# Fitting a helical minibinder to a DUF4878 protein

How does a binder cover exposed hydrophobic side chains while accommodating the polar groups among them? That is the problem at this site on a DUF4878 domain-containing protein from an Actinomycetes bacterium, where leucines, valines and prolines on strands and helices lie beside amides and positive charges.

Target sequence: MRRLALLFVASLALAACGSSSQTSTNGDAAAKAQIKSAYQKFFSGQTSVSDRVSLLQNGPQFKTAIQALASNPLAKNVNVAVSSVRLEGANEAKVVYTVKLGSAGLPKQTGTAVRENGTWKVGYASLCRLVALQGSTPPACKP

Starting minibinder, 85 residues: SEEQEETDREFKNFMRALRKEMEEFKEKIKKGEAEEPAAVLAGFKILIALIAETMEEYGVEDEEVLKAFKELMELYEEIVKLAAQ

Predicted complex (target, then binder):
Amino acid sequence: MRRLALLFVASLALAACGSSSQTSTNGDAAAKAQIKSAYQKFFSGQTSVSDRVSLLQNGPQFKTAIQALASNPLAKNVNVAVSSVRLEGANEAKVVYTVKLGSAGLPKQTGTAVRENGTWKVGYASLCRLVALQGSTPPACKP
Amino acid sequence: SEEQEETDREFKNFMRALRKEMEEFKEKIKKGEAEEPAAVLAGFKILIALIAETMEEYGVEDEEVLKAFKELMELYEEIVKLAAQ
């Protein structure tokens, strides 16, 4: 029943104009949903170190930094709300998000997402910037 | 502008929320009830650094936002000193 409702609304509007546009739209929606989920999970205090590593671009190279961030008790009160995702080709995206502490959000920021081996992940540049602000830069942050 | 006033309000609200967390932790230190103070302080430092970076990106000039950030930094330094005793 849920799939039939979506098909009725989407297919009538797009079928007259072009099937490639509709196919791209469906694939884009799935990619955007995966990117949003990756951002929300990576920054959630409920996410294990192992899962955070799998959600980050080049994640295994950042395990020590991820472990350090995960030991922070404040992480339970921090979350991310994604307001938009813009795909920039097949393997890159820009993400507009808000870092929240409880219900209070910072002004929105732009981050990146990248597709690695068919899976969308949080771009490591945002992590590297945070770690650099703490006074050290992991070797994995060097290109 | 209305956009600039909204972002200034967002900064103040976020700093107020962080200040509340920091003040609550300061009270735990005074009572001898603070757990993992090094990890908590590192978390405060990360959030303060994120605020500073975001203020720089937005080109913040509002005196109340700048004052709130200075007071937040002063509270952080106070808590670090208390945790070291």

None of these binders has been made or assayed, so every structure and binding effect is a prediction. Each candidate mutates the working design, the best so far, and its mutations carry forward only if it brings a predicted gain.

## The inner faces of the binder's first two helices

What happens when I46->G + L47->A strips down neighbouring side chains on helix 2?

Prediction: little change. Binder position 46 nearly loses the target's Q134, and position 47 trades packing on V78 for a graze of L74. Neither original side chain seems essential.

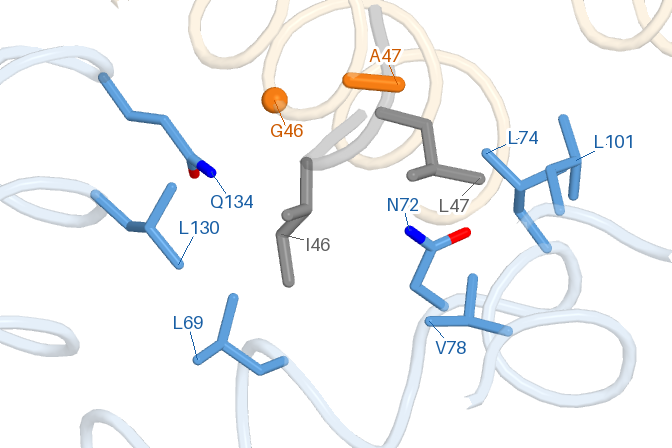
I46->G + L47->A near target L74, V78 and Q134, with old side chains gray, new ones orange and target residues blue. In every panel, a dashed line is a polar contact in that particular model; only those that persist from model to model count as bonds in the text.

How does F14->L + E36->F + E57->V + Y58->W fare, spanning both helices and their connecting loop?

Prediction: a loss. Binder L14 reaches the target's A104 but gives up K100, while positions 36 and 57 lose faint contacts and W58 preserves the tyrosine's. Leucine may cover the strands less well than a ring, though no mutation is isolated.

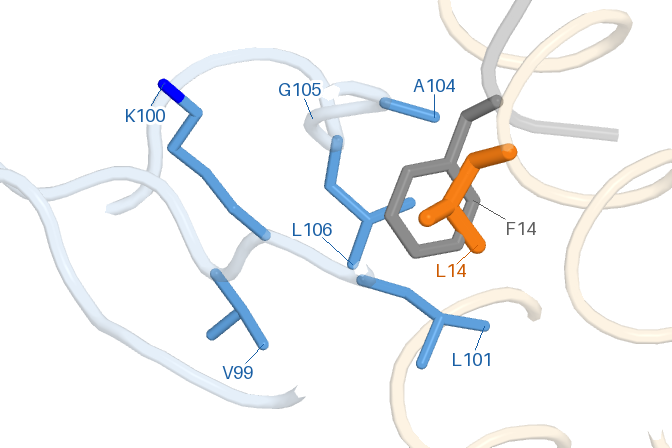
F14->L beside target K100, L101, A104 and L106.

Is there room for a hydroxyl on each helix, with F11->Y + L50->T?

Prediction: about the same. Binder Y11 keeps a ring against the target's L106 and P107. The smaller T50 only skims the surface where leucine packs on target V99, L106 and L130, so that packing appears dispensable.

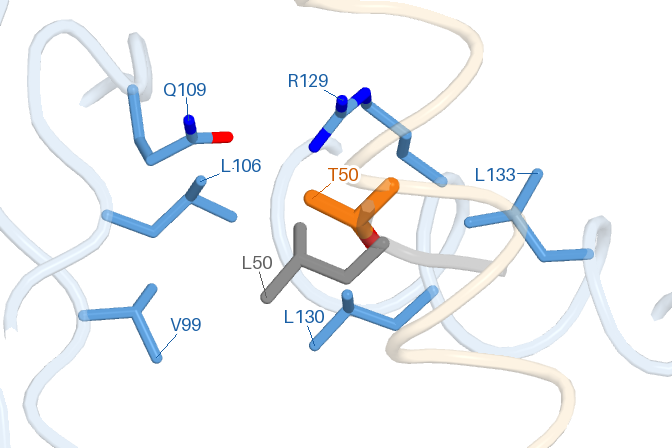
L50->T among target V99, L106 and L130.

What follows from redistributing charge and polarity through E10->V + F11->Q + L47->R + E53->R?

Prediction: a large loss, with no reliable placement of the binder. The mutations remove a ring from the target's L106 and P107, put charge where leucine meets V78, and reverse the charge facing R129. Any of these could contribute.

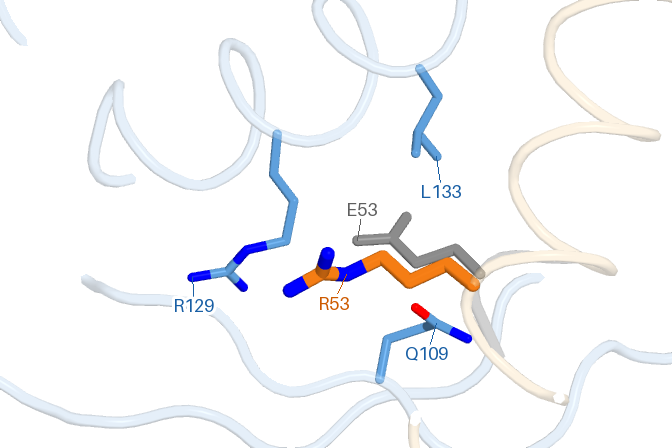
E53->R with target R129 and L133.

Does helix 1 respond to E10->R + L18->A?

Prediction: no real shift. Binder R10 lies along the target's L106 as well as P107, while A18 nearly lets go of L101. Either both changes matter little or they offset each other.

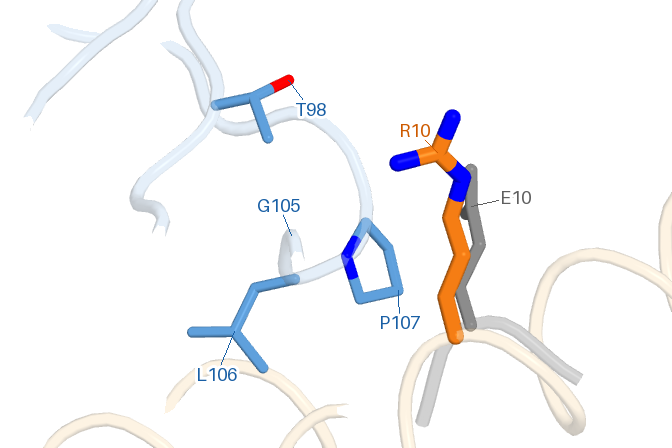
E10->R beside target L106 and P107.

Where do the smaller hydrophobic side chains of E10->A + F11->I + F44->L + L47->V lead?

Prediction: to a loss. Binder I11 keeps the target's P107 but misses L106, L44 leaves target L74, and V47 has no lasting contact. Since other mutations at 10 and 47 are tolerated, the missing rings are the likelier cause.

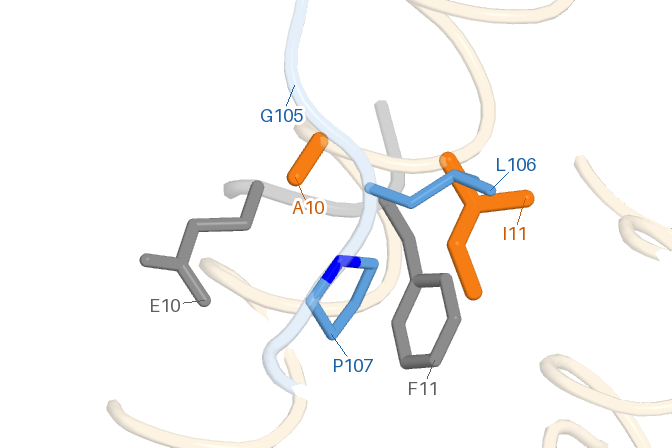
F11->I + E10->A near target L106 and P107.

## The target's helices and their polar groups

What do N13->K + E53->Q do, adding a charge to helix 1 and removing one from helix 2?

Prediction: essentially no change. Binder Q53 gives up the salt bridge to the target's R129 and rests on L133, while K13 settles against target A104. Exposed ion pairs compete with water, which may explain why this one seems expendable.

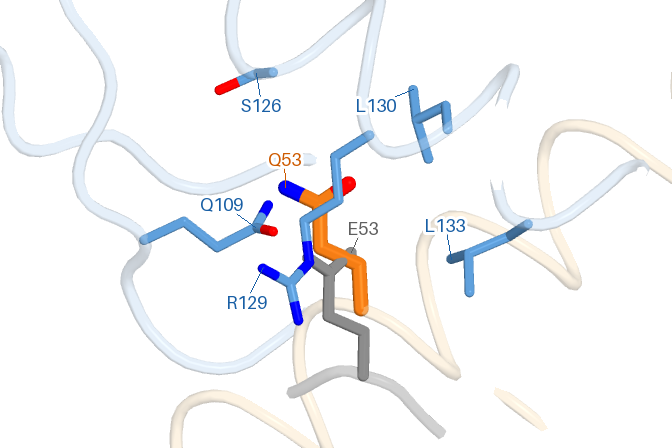
E53->Q near target R129 and L133.

How much can the similarly sized replacements V40->T + I46->L matter on helix 2?

Prediction: a gain, and this becomes the working design. Binder L46 packs on the target's L130 and L133 in addition to Q134, while T40 loosens from target P73. Leucine branches farther from the backbone than isoleucine and may fit this helix better, but the gain belongs to the pair.

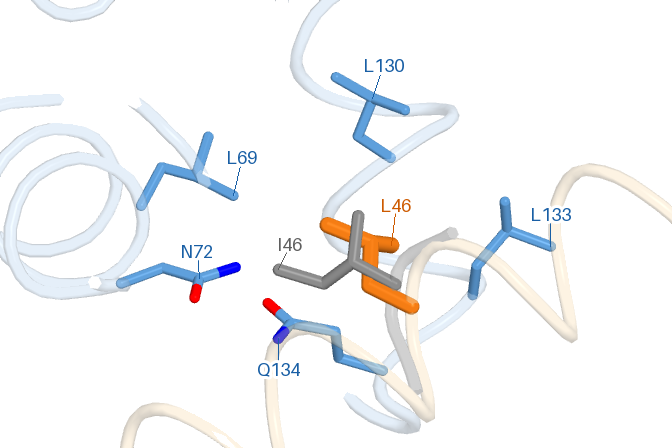
I46->L against target L130, L133 and Q134.

What about E10->Q + E21->L + A39->M + Y58->V, around the ends of the interface?

Prediction: a gain, so all four join the working design. Binder M39 packs on the target's S71, with a backbone hydrogen bond to N72. Binder L21 exchanges glutamate's hydrogen bond to target N77 and contact with L74 for packing on N77 and L101. The added nonpolar coverage may outweigh what V58 surrenders: packing on target P107 and a hydrogen bond to the K108 backbone.

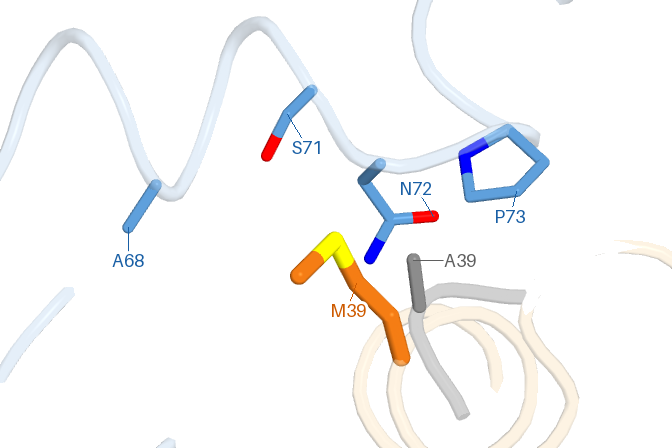
A39->M beside target S71, N72 and P73.

How do two leucines early in helix 2, M39->L + A42->L, compare?

Prediction: they bring a loss. Binder L39 retains methionine's contacts with target S71 and N72, and L42 only brushes N72, so local contacts explain little. Farther along, the helix loses some packing on target L106 and L133, perhaps reflecting a shifted fit.

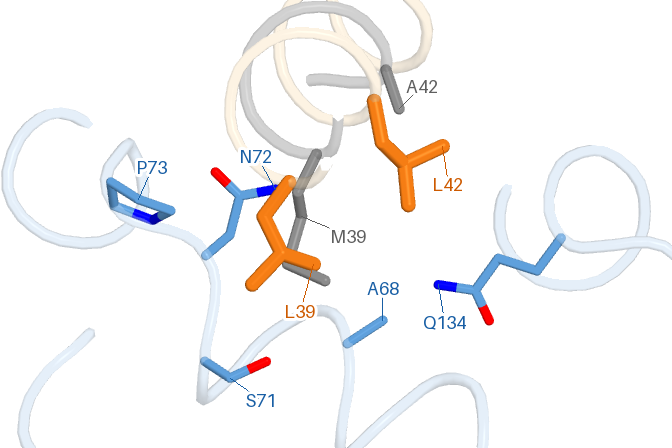
M39->L + A42->L near target S71, N72 and Q134.

## Helix 2 and the edges of the site

Suppose helix 2 becomes more polar, through A49->S + I51->T?

Prediction: level with the working design. Binder S49 still meets the target's L133, and T51 still meets L106. Small polar side chains apparently suffice for these contacts.

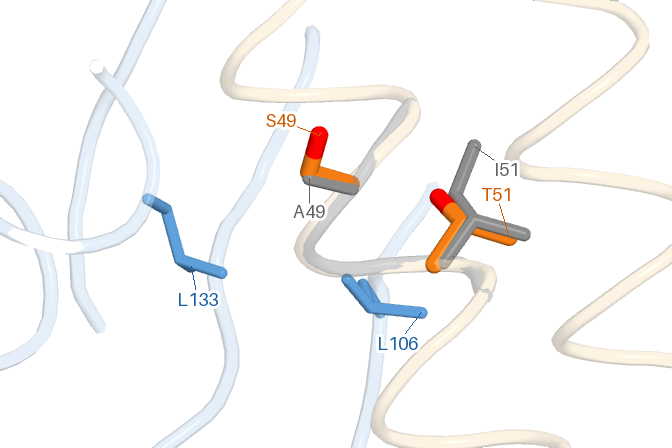
A49->S + I51->T with target L106 and L133.

And if Q10->M + T54->I makes both helices more hydrophobic?

Prediction: neither gain nor loss. Binder M10 stays on the target's P107. I54 cannot make threonine's hydrogen bond to target Q109 but packs on L106, P107 and Q109, plausibly an even exchange.

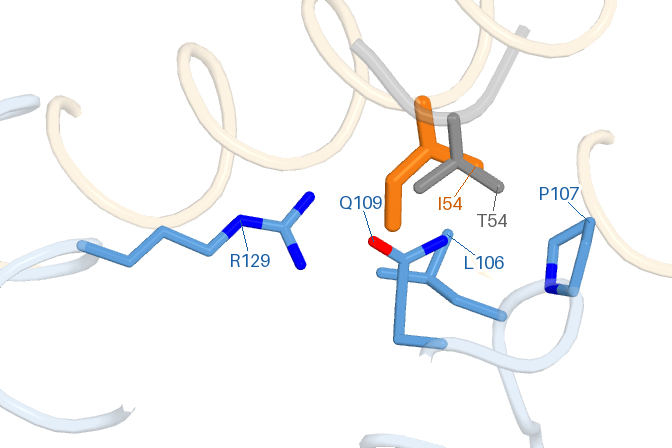
T54->I against target L106, P107 and Q109.

Do the charges of Q10->E + E35->K, on helix 1 and the loop, make a difference?

Prediction: hardly any. Binder E10 sits on the target's P107 as glutamine does, and K35 drops the contact with target P73, which therefore seems to contribute little.

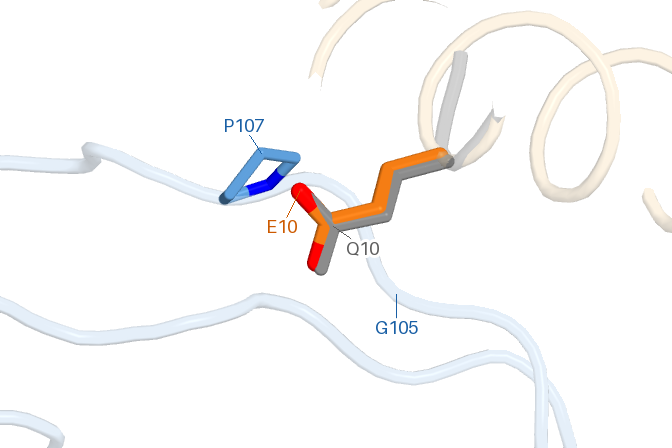
Q10->E beside target G105 and P107.

What comes of Q10->E + P37->I + L46->M + T54->L, mostly on helix 2?

Prediction: much the same result. Binder M46 keeps the target's Q134 and swaps L130 and L133 for L69. L54 packs on target Q109 in place of a hydrogen bond, and I37 stays off the interface. Flexible methionine seems to find alternative packing.

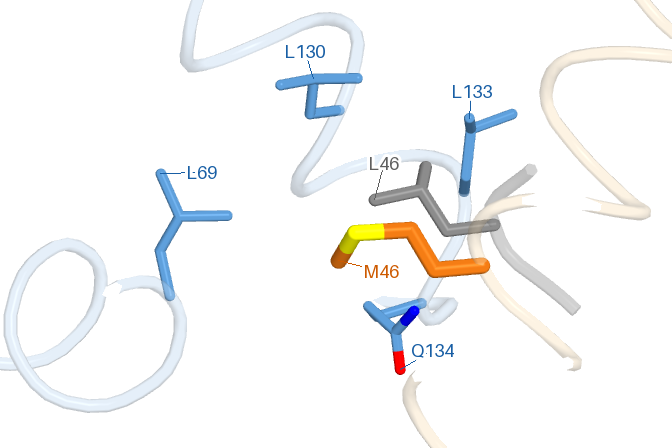
L46->M among target L69, L130, L133 and Q134.

## The target's strands and nearby arginine

What is the effect of trimming two side chains and reversing two charges, with F14->A + E35->R + L47->A + E53->K?

Prediction: the loss is large. Binder F14 spans the target's V99, L101, A104, G105 and L106, whereas alanine reaches only L106. K53 loses the salt bridge and brings like charge near target R129. Earlier candidates tolerate A47 and a positive residue at 35, so suspicion falls on 14 and 53.

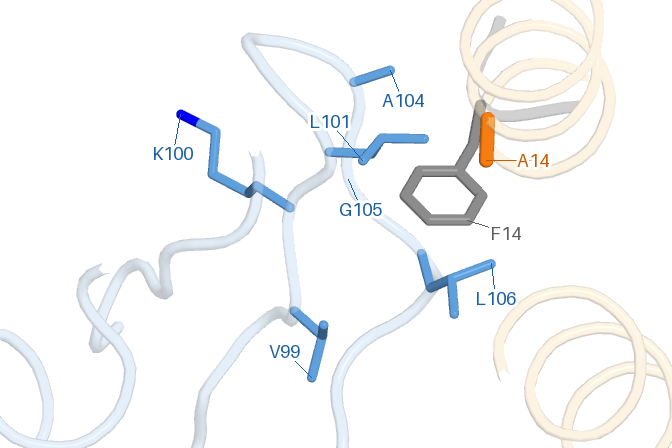
F14->A facing target V99, L101, A104 and L106.

How does the interface take the polar set F11->D + N13->S + L18->K + E53->S?

Prediction: a large loss, and the complex cannot be modelled with confidence. Charges replace the binder side chains that cover target L106 and L101. Because Y11 and A18 are tolerated, the cost of burying charge is a reasonable, unconfirmed explanation.

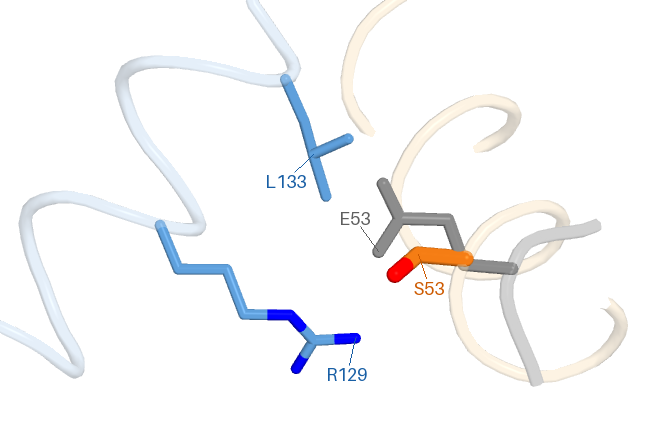
E53->S laid onto the working design's pose, near target R129 and L133.

## The surface between target L74 and Q134

What does E35->Q + A42->R + F44->W + L47->Y achieve by adding bulk to helix 2?

Prediction: a large loss, despite new contacts. Binder R42 reaches target A68, W44 hydrogen-bonds to N72, and Y47 packs on L69, L74 and V78. Meanwhile binder M39 leaves target S71 and the loop leaves P73. The bulk may disturb the surrounding fit, though contacts alone do not explain so large a drop.

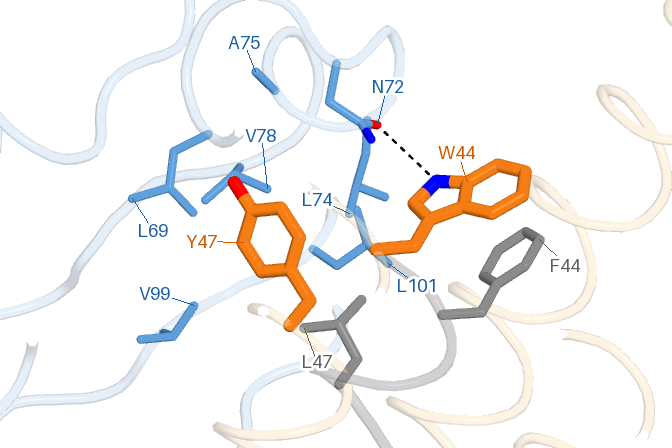
L47->Y + F44->W among target L69, N72, L74 and V78.

How does E35->A + L46->W fare, with a smaller side chain in the loop and a larger one on helix 2?

Prediction: this candidate shows a loss. Binder W46 hydrogen-bonds to the target's L130 backbone but no longer covers L133. A35 loses target P73, as the tolerated K35 does, which points toward an awkward fit for tryptophan.

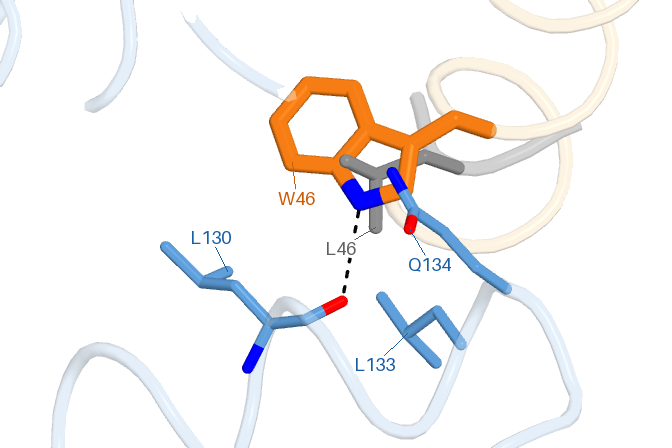
L46->W beside target L130, L133 and Q134.

## The whole interface

The best design overall, a predicted gain over the start, carries E10->Q + E21->L + A39->M + V40->T + I46->L + Y58->V.

Final sequence: SEEQEETDRQFKNFMRALRKLMEEFKEKIKKGEAEEPAMTLAGFKLLIALIAETMEEVGVEDEEVLKAFKELMELYEEIVKLAAQ

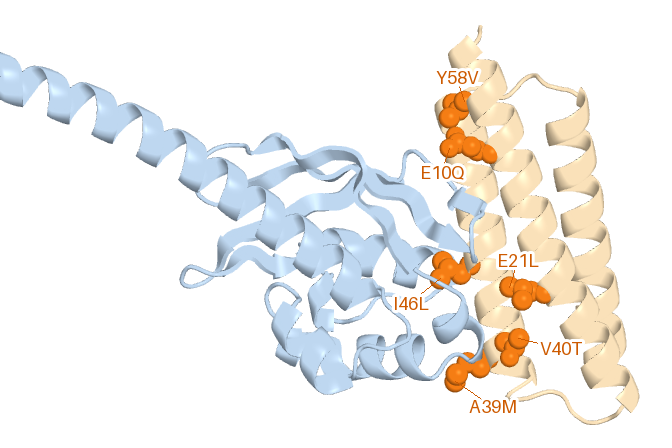
The final complex, with the target pale blue, the binder pale orange and side chains that differ from the start as orange spheres.

So what does this target want? The predictions favor aromatic rings at binder positions 11 and 14, over the target's L101 and L106, and phenylalanine at 44, against L74. They favor medium-sized hydrophobic side chains around these: leucine at 21, methionine at 39, and leucine or methionine at 46. All these preferences are inferred from combined mutations.

Binder positions 10, 35 and 54 accept varied chemistry, and 49 to 51 accept small polar residues. Position 53, facing target R129, can be glutamate or glutamine. The predictions favor avoiding positive charge there, charge at 11, 18 or 47, and extra bulk at 42, 44, 46 or 47, even when a larger side chain offers a new hydrogen bond.